Interviewer: A small alanine on one of the target's helices sits among the aromatic rings of a nanobody. The target is a DksA C4-type domain-containing protein from Chloroflexota.

Target sequence: MAIDRLPRAEARVTEGQREAIEEAMRIIVEEDRERGVDPFATFGCRRCGKQRQLIGSVDYEGIRLCNSCATRFEMARMTGKARSAAAFVGQTTNAH

Starting nanobody: QVQLQESGGGLVQAGGSLRLSCAASGSTFGIKVMGWYRQAPGKEREFVATITRRGRARYADSVKGRFTISRDNAKNTVYLQMNSLKPEDTAVYYCAVFRYDDDDGFILKVYWGQGTQVTVSS

In silico complex, binder last:
Amino acid sequence: MAIDRLPRAEARVTEGQREAIEEAMRIIVEEDRERGVDPFATFGCRRCGKQRQLIGSVDYEGIRLCNSCATRFEMARMTGKARSAAAFVGQTTNAH
Amino acid sequence: QVQLQESGGGLVQAGGSLRLSCAASGSTFGIKVMGWYRQAPGKEREFVATITRRGRARYADSVKGRFTISRDNAKNTVYLQMNSLKPEDTAVYYCAVFRYDDDDGFILKVYWGQGTQVTVSS
Repeated sequence: MAIDRLPRAEARVTEGQREAIEEAMRIIVEEDRERGVDPFATFGCRRCGKQRQLIGSVDYEGIRLCNSCATRFEMARMTGKARSAAAFVGQTTNAH
Repeated sequence: QVQLQESGGGLVQAGGSLRLSCAASGSTFGIKVMGWYRQAPGKEREFVATITRRGRARYADSVKGRFTISRDNAKNTVYLQMNSLKPEDTAVYYCAVFRYDDDDGFILKVYWGQGTQVTVSS
């Protein structure tokens, strides 16, 4: 059983928006399943240290980051503040 | 804040082709899925196609084999190649992008373009 919060639609959206979000979640889950990823699995994020859903996470040459930390890493890489995920996690800050 | 700009719509005869494009700008980091929906007059918006960052695509049954979705991650742009168009494909086509908006990564949110009209005449 999943012990974490699954990706889900915003609570105050129209029926059509909810259906679109659910369809998008299905393709994410299907892609991860084809790659051998359990859609309900969790992992310890290498940057924030929290147990996170494996769905939406990204592996950067062996360093797995949750969705939010991966997003922040990609921003840091684009702005020149981190050149690799290893450098990003080694910065030792809990910057969001 | 994601801004979406669709292009490529227009009038085409049945059997013809069109290529739609949609470029995303603004807060585009973390876009997981891009796609296309359509809405004909008097009908609800319906799914056409989606594609993940890694290129996995899904299609509505009504368009399989005729439509191809693709994306350019460097440009945050999604495309829809529409071949063998039929009058029933006539609709406003909306670009959709899906990304997580919260720091916890649990709330997936959809952003819509303003739409581009596709009209397929007999």

How should we read the designs?

Designer: The structures and the direction of every binding change are computed, with no measurement to confirm them. Numbering is sequential along each chain, without an antibody scheme. Substitutions are always in the binder, and each design is compared with the parent, the best so far.

Interviewer: Phe29 in CDR1 rests on target Thr71, Met75 and Met78, and Phe98 in CDR3 on target Ala20, Ile21 and Ala24. Any binding penalty from Phe29Met with Phe98Glu?

Designer: Yes, a large predicted penalty, and the binder has no reliable placement. Burying glutamate against a nonpolar patch is the likelier cause, though the two substitutions aren't separated.

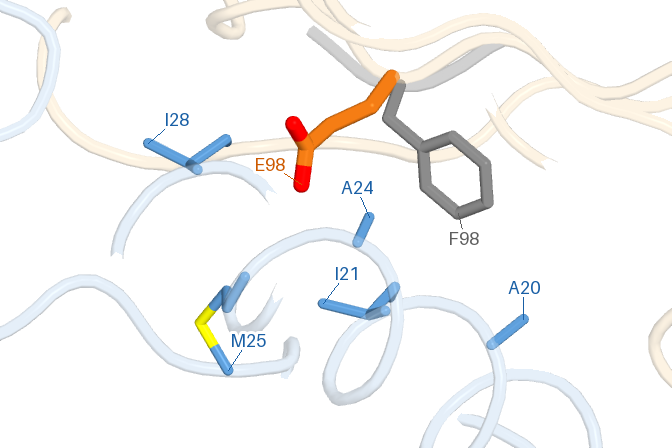
Phe98Glu laid onto the parent's pose near target Ala20, Ile21 and Ala24, with the old side chain gray, the new one orange and target residues blue. Each close-up shows one of several predicted models, with close polar atoms joined by dashes; the discussion ignores those that don't recur across predictions.

Interviewer: Phe106 in CDR3 touches target Gln53 and shares a backbone hydrogen bond with target Arg8. Is Phe106Tyr harmful or helpful to the complex?

Designer: Neither; it's predicted to be roughly neutral. Tyrosine loses the backbone bond but still meets Gln53, so either ring seems to serve.

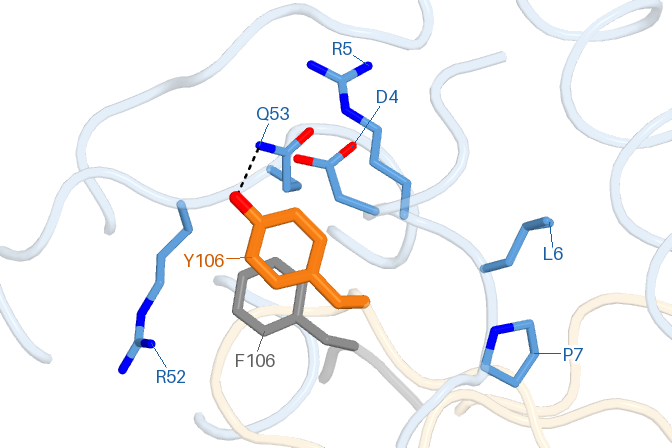
Phe106Tyr near target Pro7, Arg52 and Gln53.

Interviewer: Lys32 in CDR1 hydrogen-bonds to target Asn67. Thr52 in CDR2 touches target Ile27 and hydrogen-bonds to Glu31. Does Lys32Ile with Thr52Leu push affinity up or down?

Designer: Neither direction, by prediction. Ile32 reaches target Ile28, Ile55 and Gly56, while Leu52 lies against target Ile27, Ile28 and Glu31. The added nonpolar contact may just repay the lost hydrogen bonds.

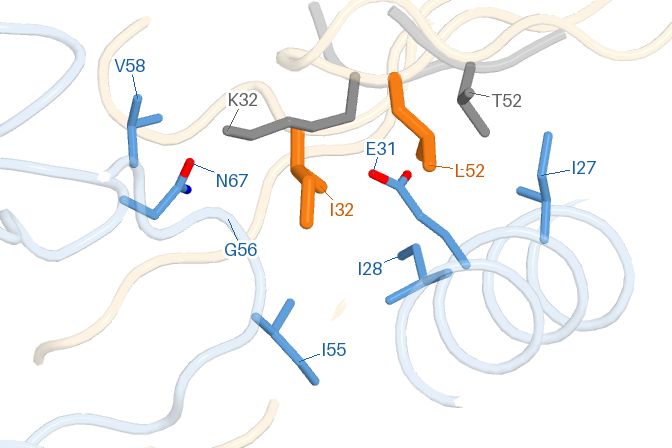
Lys32Ile and Thr52Leu near target Ile27, Ile28, Glu31 and Ile55.

Interviewer: In CDR3, Asp102 has no lasting partner and Ile107 leans on target Glu10. Were the binder to carry Asp102Pro and Ile107Glu, how would it fare?

Designer: It's expected to be on par with the parent. Pro102 touches target Thr71 and its backbone bonds to target Ser68, while Glu107 lets go of the target. These contacts may be minor, or may cancel.

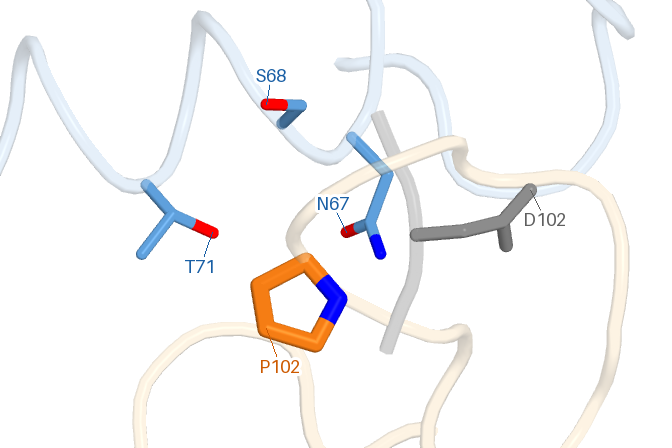
Asp102Pro near target Asn67, Ser68 and Thr71, with the parent laid onto the new pose.

Interviewer: Phe106 still meets target Arg8 and Gln53, and Val110 in CDR3 sits against target Gln17 and Ile21. Phe106Met with Val110Trp would impair recognition. True?

Designer: True, predicted recognition is badly impaired, and no convincing pose emerges. Tryptophan may be too bulky for valine's place against the helix, though the methionine could contribute.

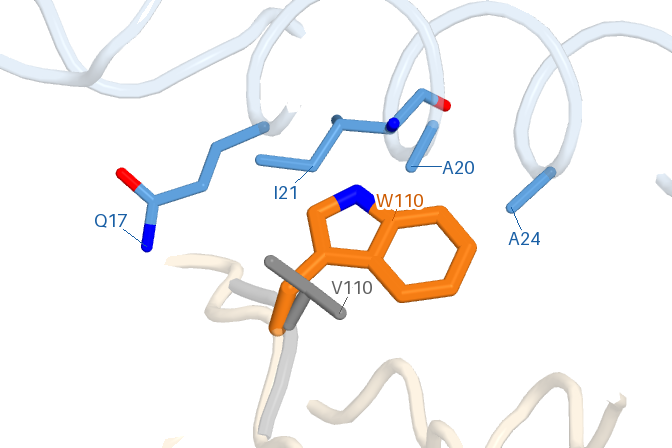
Val110Trp laid onto the parent's pose near target Gln17, Ala20 and Ile21.

Interviewer: Any penalty from Lys32Ile alone, replacing the lysine that bonds to target Asn67?

Designer: None predicted, and no bonus either. Ile32 finds target Ile28, but binder Phe29 slips off target Met75 and Met78, perhaps trading one nonpolar patch for another.

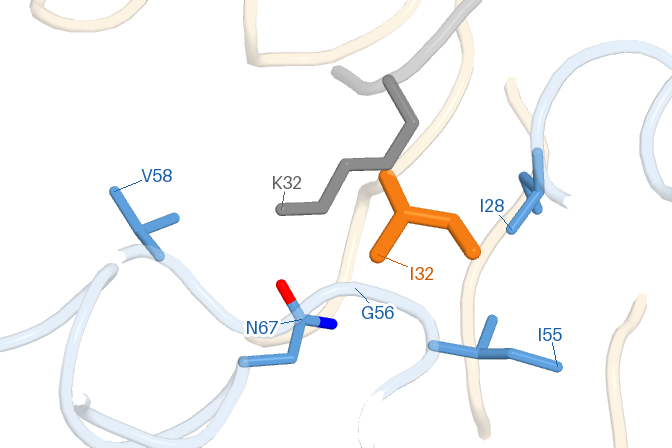
Lys32Ile near target Ile28, Ile55 and Asn67.

Interviewer: Is Asp102Pro alone harmful or helpful, given that the aspartate holds nothing steadily?

Designer: Roughly neutral in the prediction. Proline touches target Thr71, which apparently adds little. The starting nanobody remains the parent.

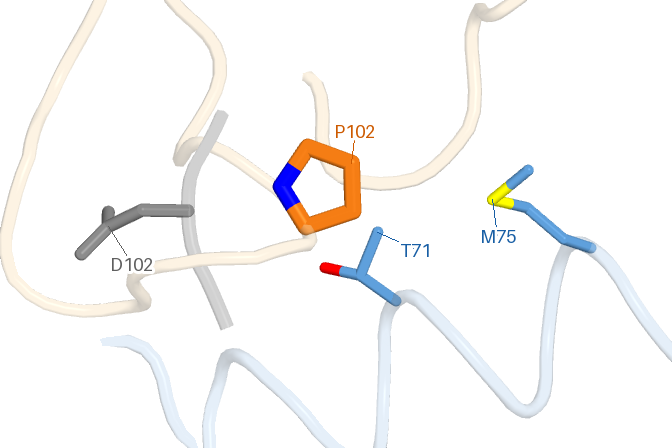
Asp102Pro near target Thr71 and Met75, with the parent laid onto the new pose.

Interviewer: Phe29 covers target Thr71, Met75 and Met78, and Lys32 bonds to target Asn67. In your opinion, does Phe29Thr with Lys32Ile move affinity up or down?

Designer: Up, as computed, and this becomes the parent. Thr29 keeps Thr71, Ile32 settles against target Ile28, Ile55 and Gly56, and binder Asp102 gains target Arg52 and Cys66. Since Lys32Ile alone is neutral, the threonine matters, by itself or in partnership. A smaller residue there may let CDR1 seat more closely.

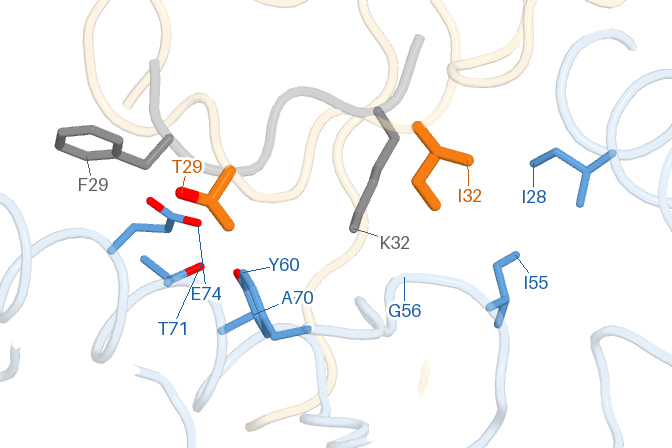
Phe29Thr and Lys32Ile near target Ile28, Ile55, Gly56 and Thr71.

Interviewer: Ile107 still leans on target Glu10. Were this parent to carry Ile107Glu, how would it fare?

Designer: Likely about the same, the prediction says. Glu107 has no lasting partner, suggesting that isoleucine's contact with a charged side chain is worth little. The substitution isn't kept here.

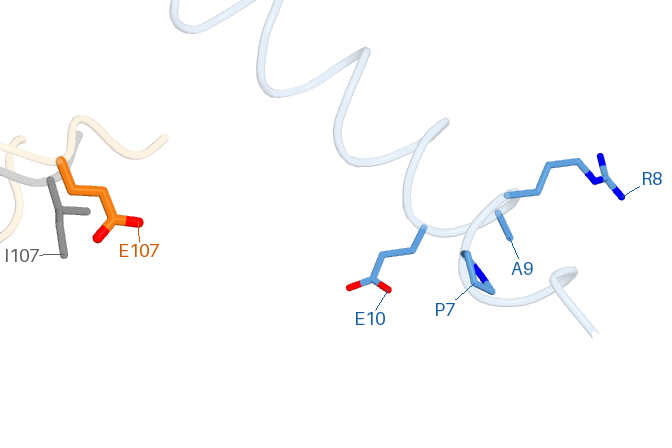
Ile107Glu near target Arg8, Ala9 and Glu10.

Interviewer: Val33 in CDR1 starts out against target Ala24, Ile27 and Ile28. Asp102 now touches target Cys66 and hydrogen-bonds with Arg52, Asn67 and Ser68. Val33Ala with Asp102Gln would impair recognition. True?

Designer: Not true; predicted recognition improves, and both pass into the new parent. Ala33 touches only Ile28, and binder Thr52 now reaches it too. Gln102 lies along target Arg52 and Gln53, bonding to the latter's backbone. Alanine may make room for the helix and glutamine may offer better reach, but neither can be credited alone.

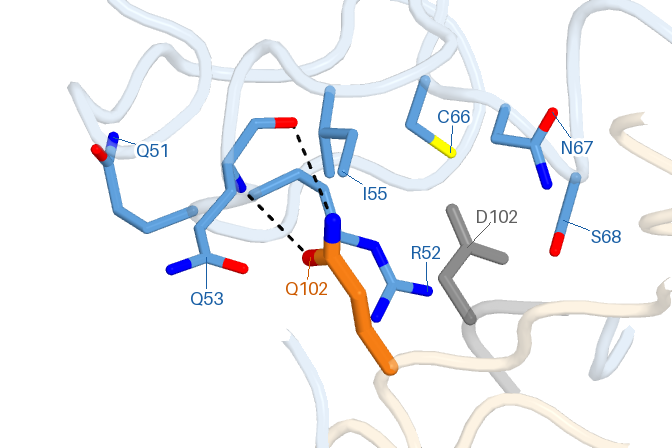
Asp102Gln near target Arg52, Gln53, Asn67 and Ser68.

Interviewer: The backbone of Gly105 in CDR3 bonds to target Arg8. Any binding penalty from Gly105Tyr?

Designer: Yes, a heavy one is predicted. Tyr105 engages target Arg52 and Gln53 instead, while binder Gly30, Ala33 and Arg53 lose contacts. Glycine may permit a loop shape that suits the rest of the interface.

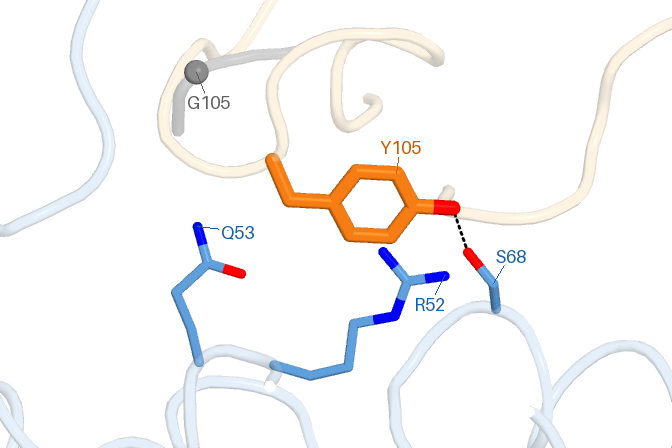
Gly105Tyr near target Arg52 and Gln53, with the parent laid onto the new pose.

Interviewer: Thr52 meets target Ile27, Ile28 and Glu31. Leu108 in CDR3 covers target Ile21 and Met25, and its backbone pairs with that of target Arg8. Is Thr52Asp with Leu108Ala harmful or helpful?

Designer: Very harmful, by prediction, leaving no dependable pose. Aspartate may repel Glu31, and alanine probably leaves the nonpolar patch uncovered. Either or both could be responsible.

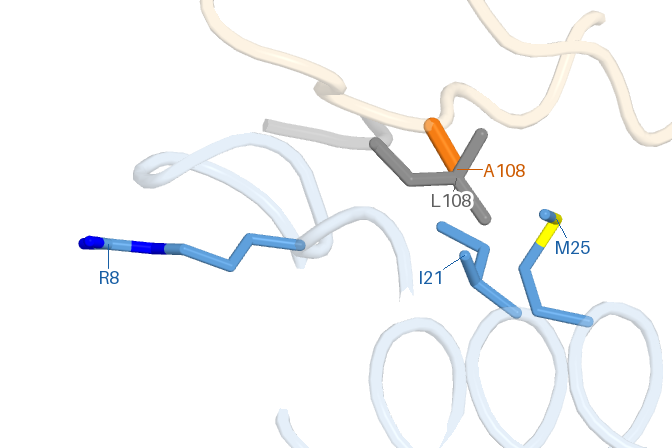
Leu108Ala near target Arg8, Ile21 and Met25.

Interviewer: Staying with that leucine over target Ile21 and Met25, does Leu108Ile push affinity up or down?

Designer: Neither way, it seems from the prediction, so leucine stays. Isoleucine keeps those contacts and the backbone bond and adds target Pro7, though CDR1 loses some contact. Similar nonpolar bulk appears sufficient.

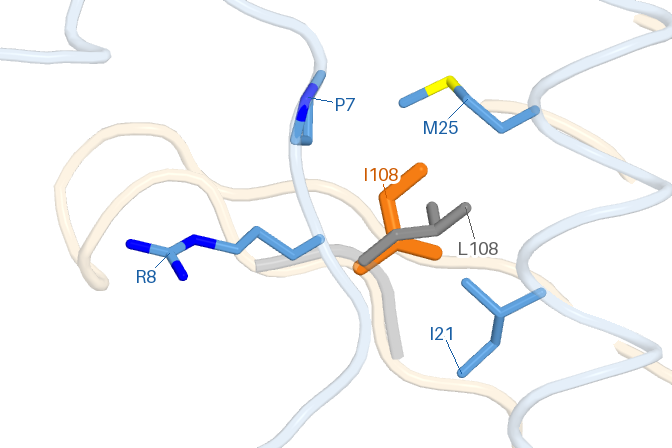
Leu108Ile near target Pro7, Ile21 and Met25.

Interviewer: Were the binder to carry Leu108Thr over that same patch, how would it fare?

Designer: It's expected to do worse than the parent. Threonine still reaches target Arg8, Ile21 and Met25. The CDR1 losses match those with isoleucine, so the likelier cause is a smaller, more polar side chain on a greasy surface.

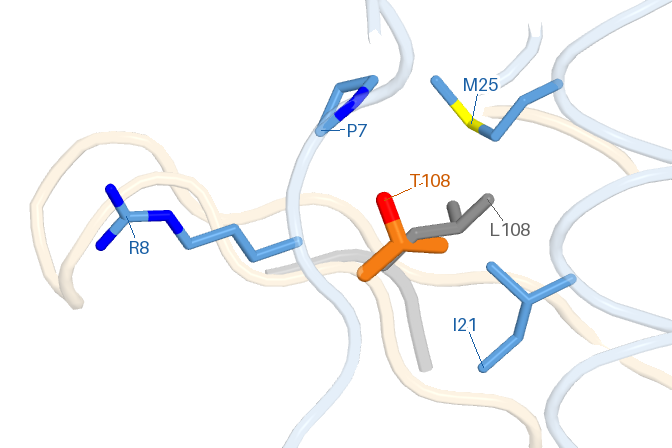
Leu108Thr near target Arg8, Ile21 and Met25.

Interviewer: Ile32 sits among target Ile28, Ile55, Gly56 and Asn67. Ile32Gly would impair recognition. True?

Designer: True, and severely so in the model. Glycine only grazes Ile28, the binder shifts, and its Thr29 and Gly30 lose contacts. With lysine and isoleucine both workable in earlier designs, CDR1 probably needs a substantial side chain here as a brace.

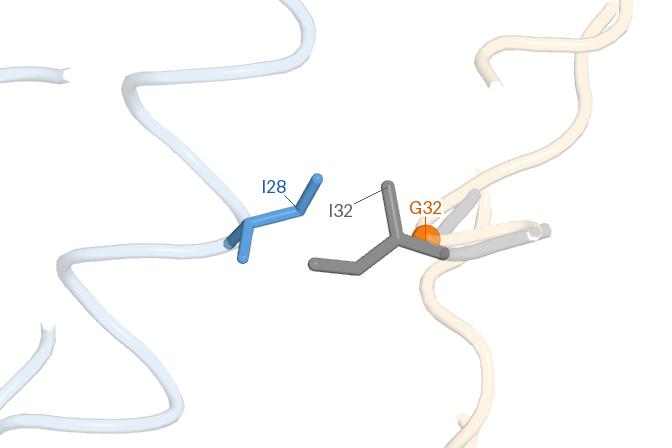
Ile32Gly near target Ile28, with the parent laid onto the new pose.

Interviewer: Arg53 in CDR2 bonds to target Asn67 and the Gly56 backbone, and touches Thr71. Phe98 covers target Ala20, Ile21 and Ala24. Any penalty from Arg53Ser with Phe98Asn?

Designer: Yes, a steep predicted penalty, with no trustworthy placement. Serine lacks arginine's reach, and asparagine is a poor match for a nonpolar helix face. Both designs that make position 98 polar fare badly, which suggests the ring matters, but each carries a second substitution.

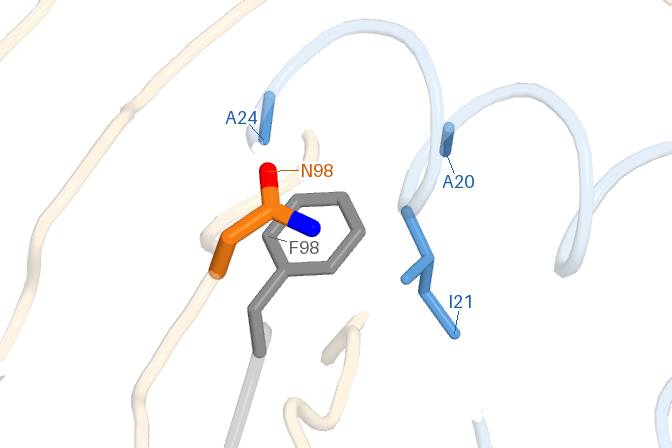
Phe98Asn near target Ala20, Ile21 and Ala24.

Interviewer: Gly55 in CDR2 just brushes target Glu31, and Leu108 covers target Ile21 and Met25. Is Gly55Leu with Leu108Thr harmful or helpful?

Designer: Harmful, as modelled. Leu55 finds no steady partner, Thr108 keeps leucine's partners, and binder Gly30, Ala33 and Arg53 lose contacts. Leu108Thr alone is already unfavorable, and Leu55 apparently offers no rescue.

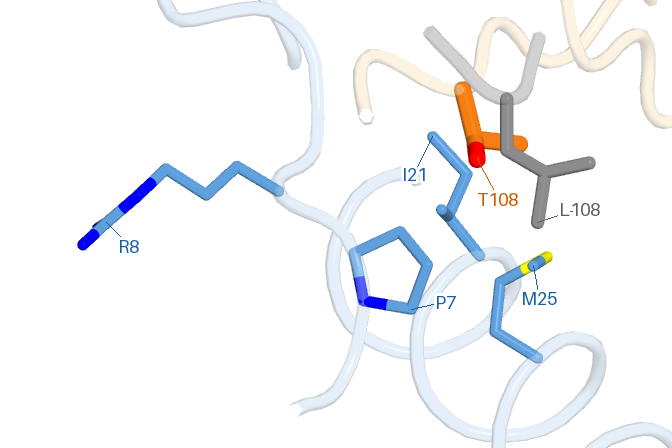
Leu108Thr near target Pro7, Arg8, Ile21 and Met25.

Interviewer: On the parent carrying Ala33 and Gln102, Ile107 still touches target Glu10. Would you say Ile107Glu sends affinity up or down?

Designer: Up, in this prediction, and it's kept. Glu107 again holds nothing steadily, binder Phe106 leaves target Gln53, and binder Arg58 nears the like-charged target Arg26. These contacts don't explain the gain. As the substitution is neutral on the earlier parent, its benefit seems to depend on context.

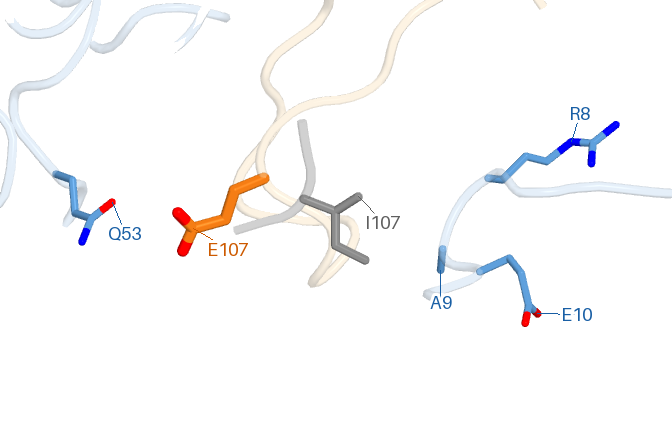
Ile107Glu near target Arg8, Glu10 and Gln53.

Interviewer: Which design is best overall?

Designer: That one, carrying Phe29Thr, Lys32Ile, Val33Ala, Asp102Gln and Ile107Glu. It's predicted to be far better than the start, with moderate confidence in its interface.

Final sequence: QVQLQESGGGLVQAGGSLRLSCAASGSTTGIIAMGWYRQAPGKEREFVATITRRGRARYADSVKGRFTISRDNAKNTVYLQMNSLKPEDTAVYYCAVFRYDQDDGFELKVYWGQGTQVTVSS

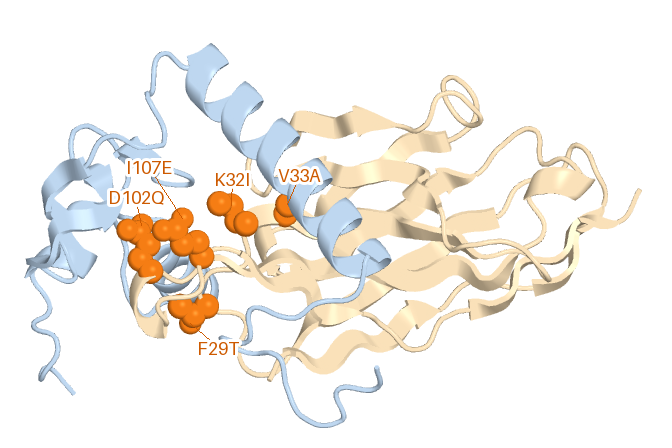
The whole final complex, with the target pale blue, the binder pale orange and side chains that differ from the start as orange spheres.

Interviewer: What does this target want from a binder?

Designer: The predictions favor nonpolar cover for the target's helix face from Ala20 to Ile28. That means keeping the binder's Phe98 and compact Val110, with leucine or isoleucine at 108, alongside framework Tyr37 and Trp112. In CDR1 they favor isoleucine at 32, bridging target Ile28 and Ile55, paired with a small threonine at 29. Alanine at 33 and glutamine at 102 are favored as a pair, and glutamate at 107 only in their company.

Around that core, the modelled rim is polar. Binder Thr52 bonds to target Glu31, binder Arg53, Arg56 and Arg58 pair with target glutamates, and binder Asp103 pairs with target Lys50 and Arg52.

The predictions argue against glycine at 32, tyrosine in place of Gly105, and a small or polar residue at 108. Less certainly, because the evidence comes from paired substitutions, they also disfavor polarity at 98, bulk at 110, an acid at 52 and a short side chain at 53.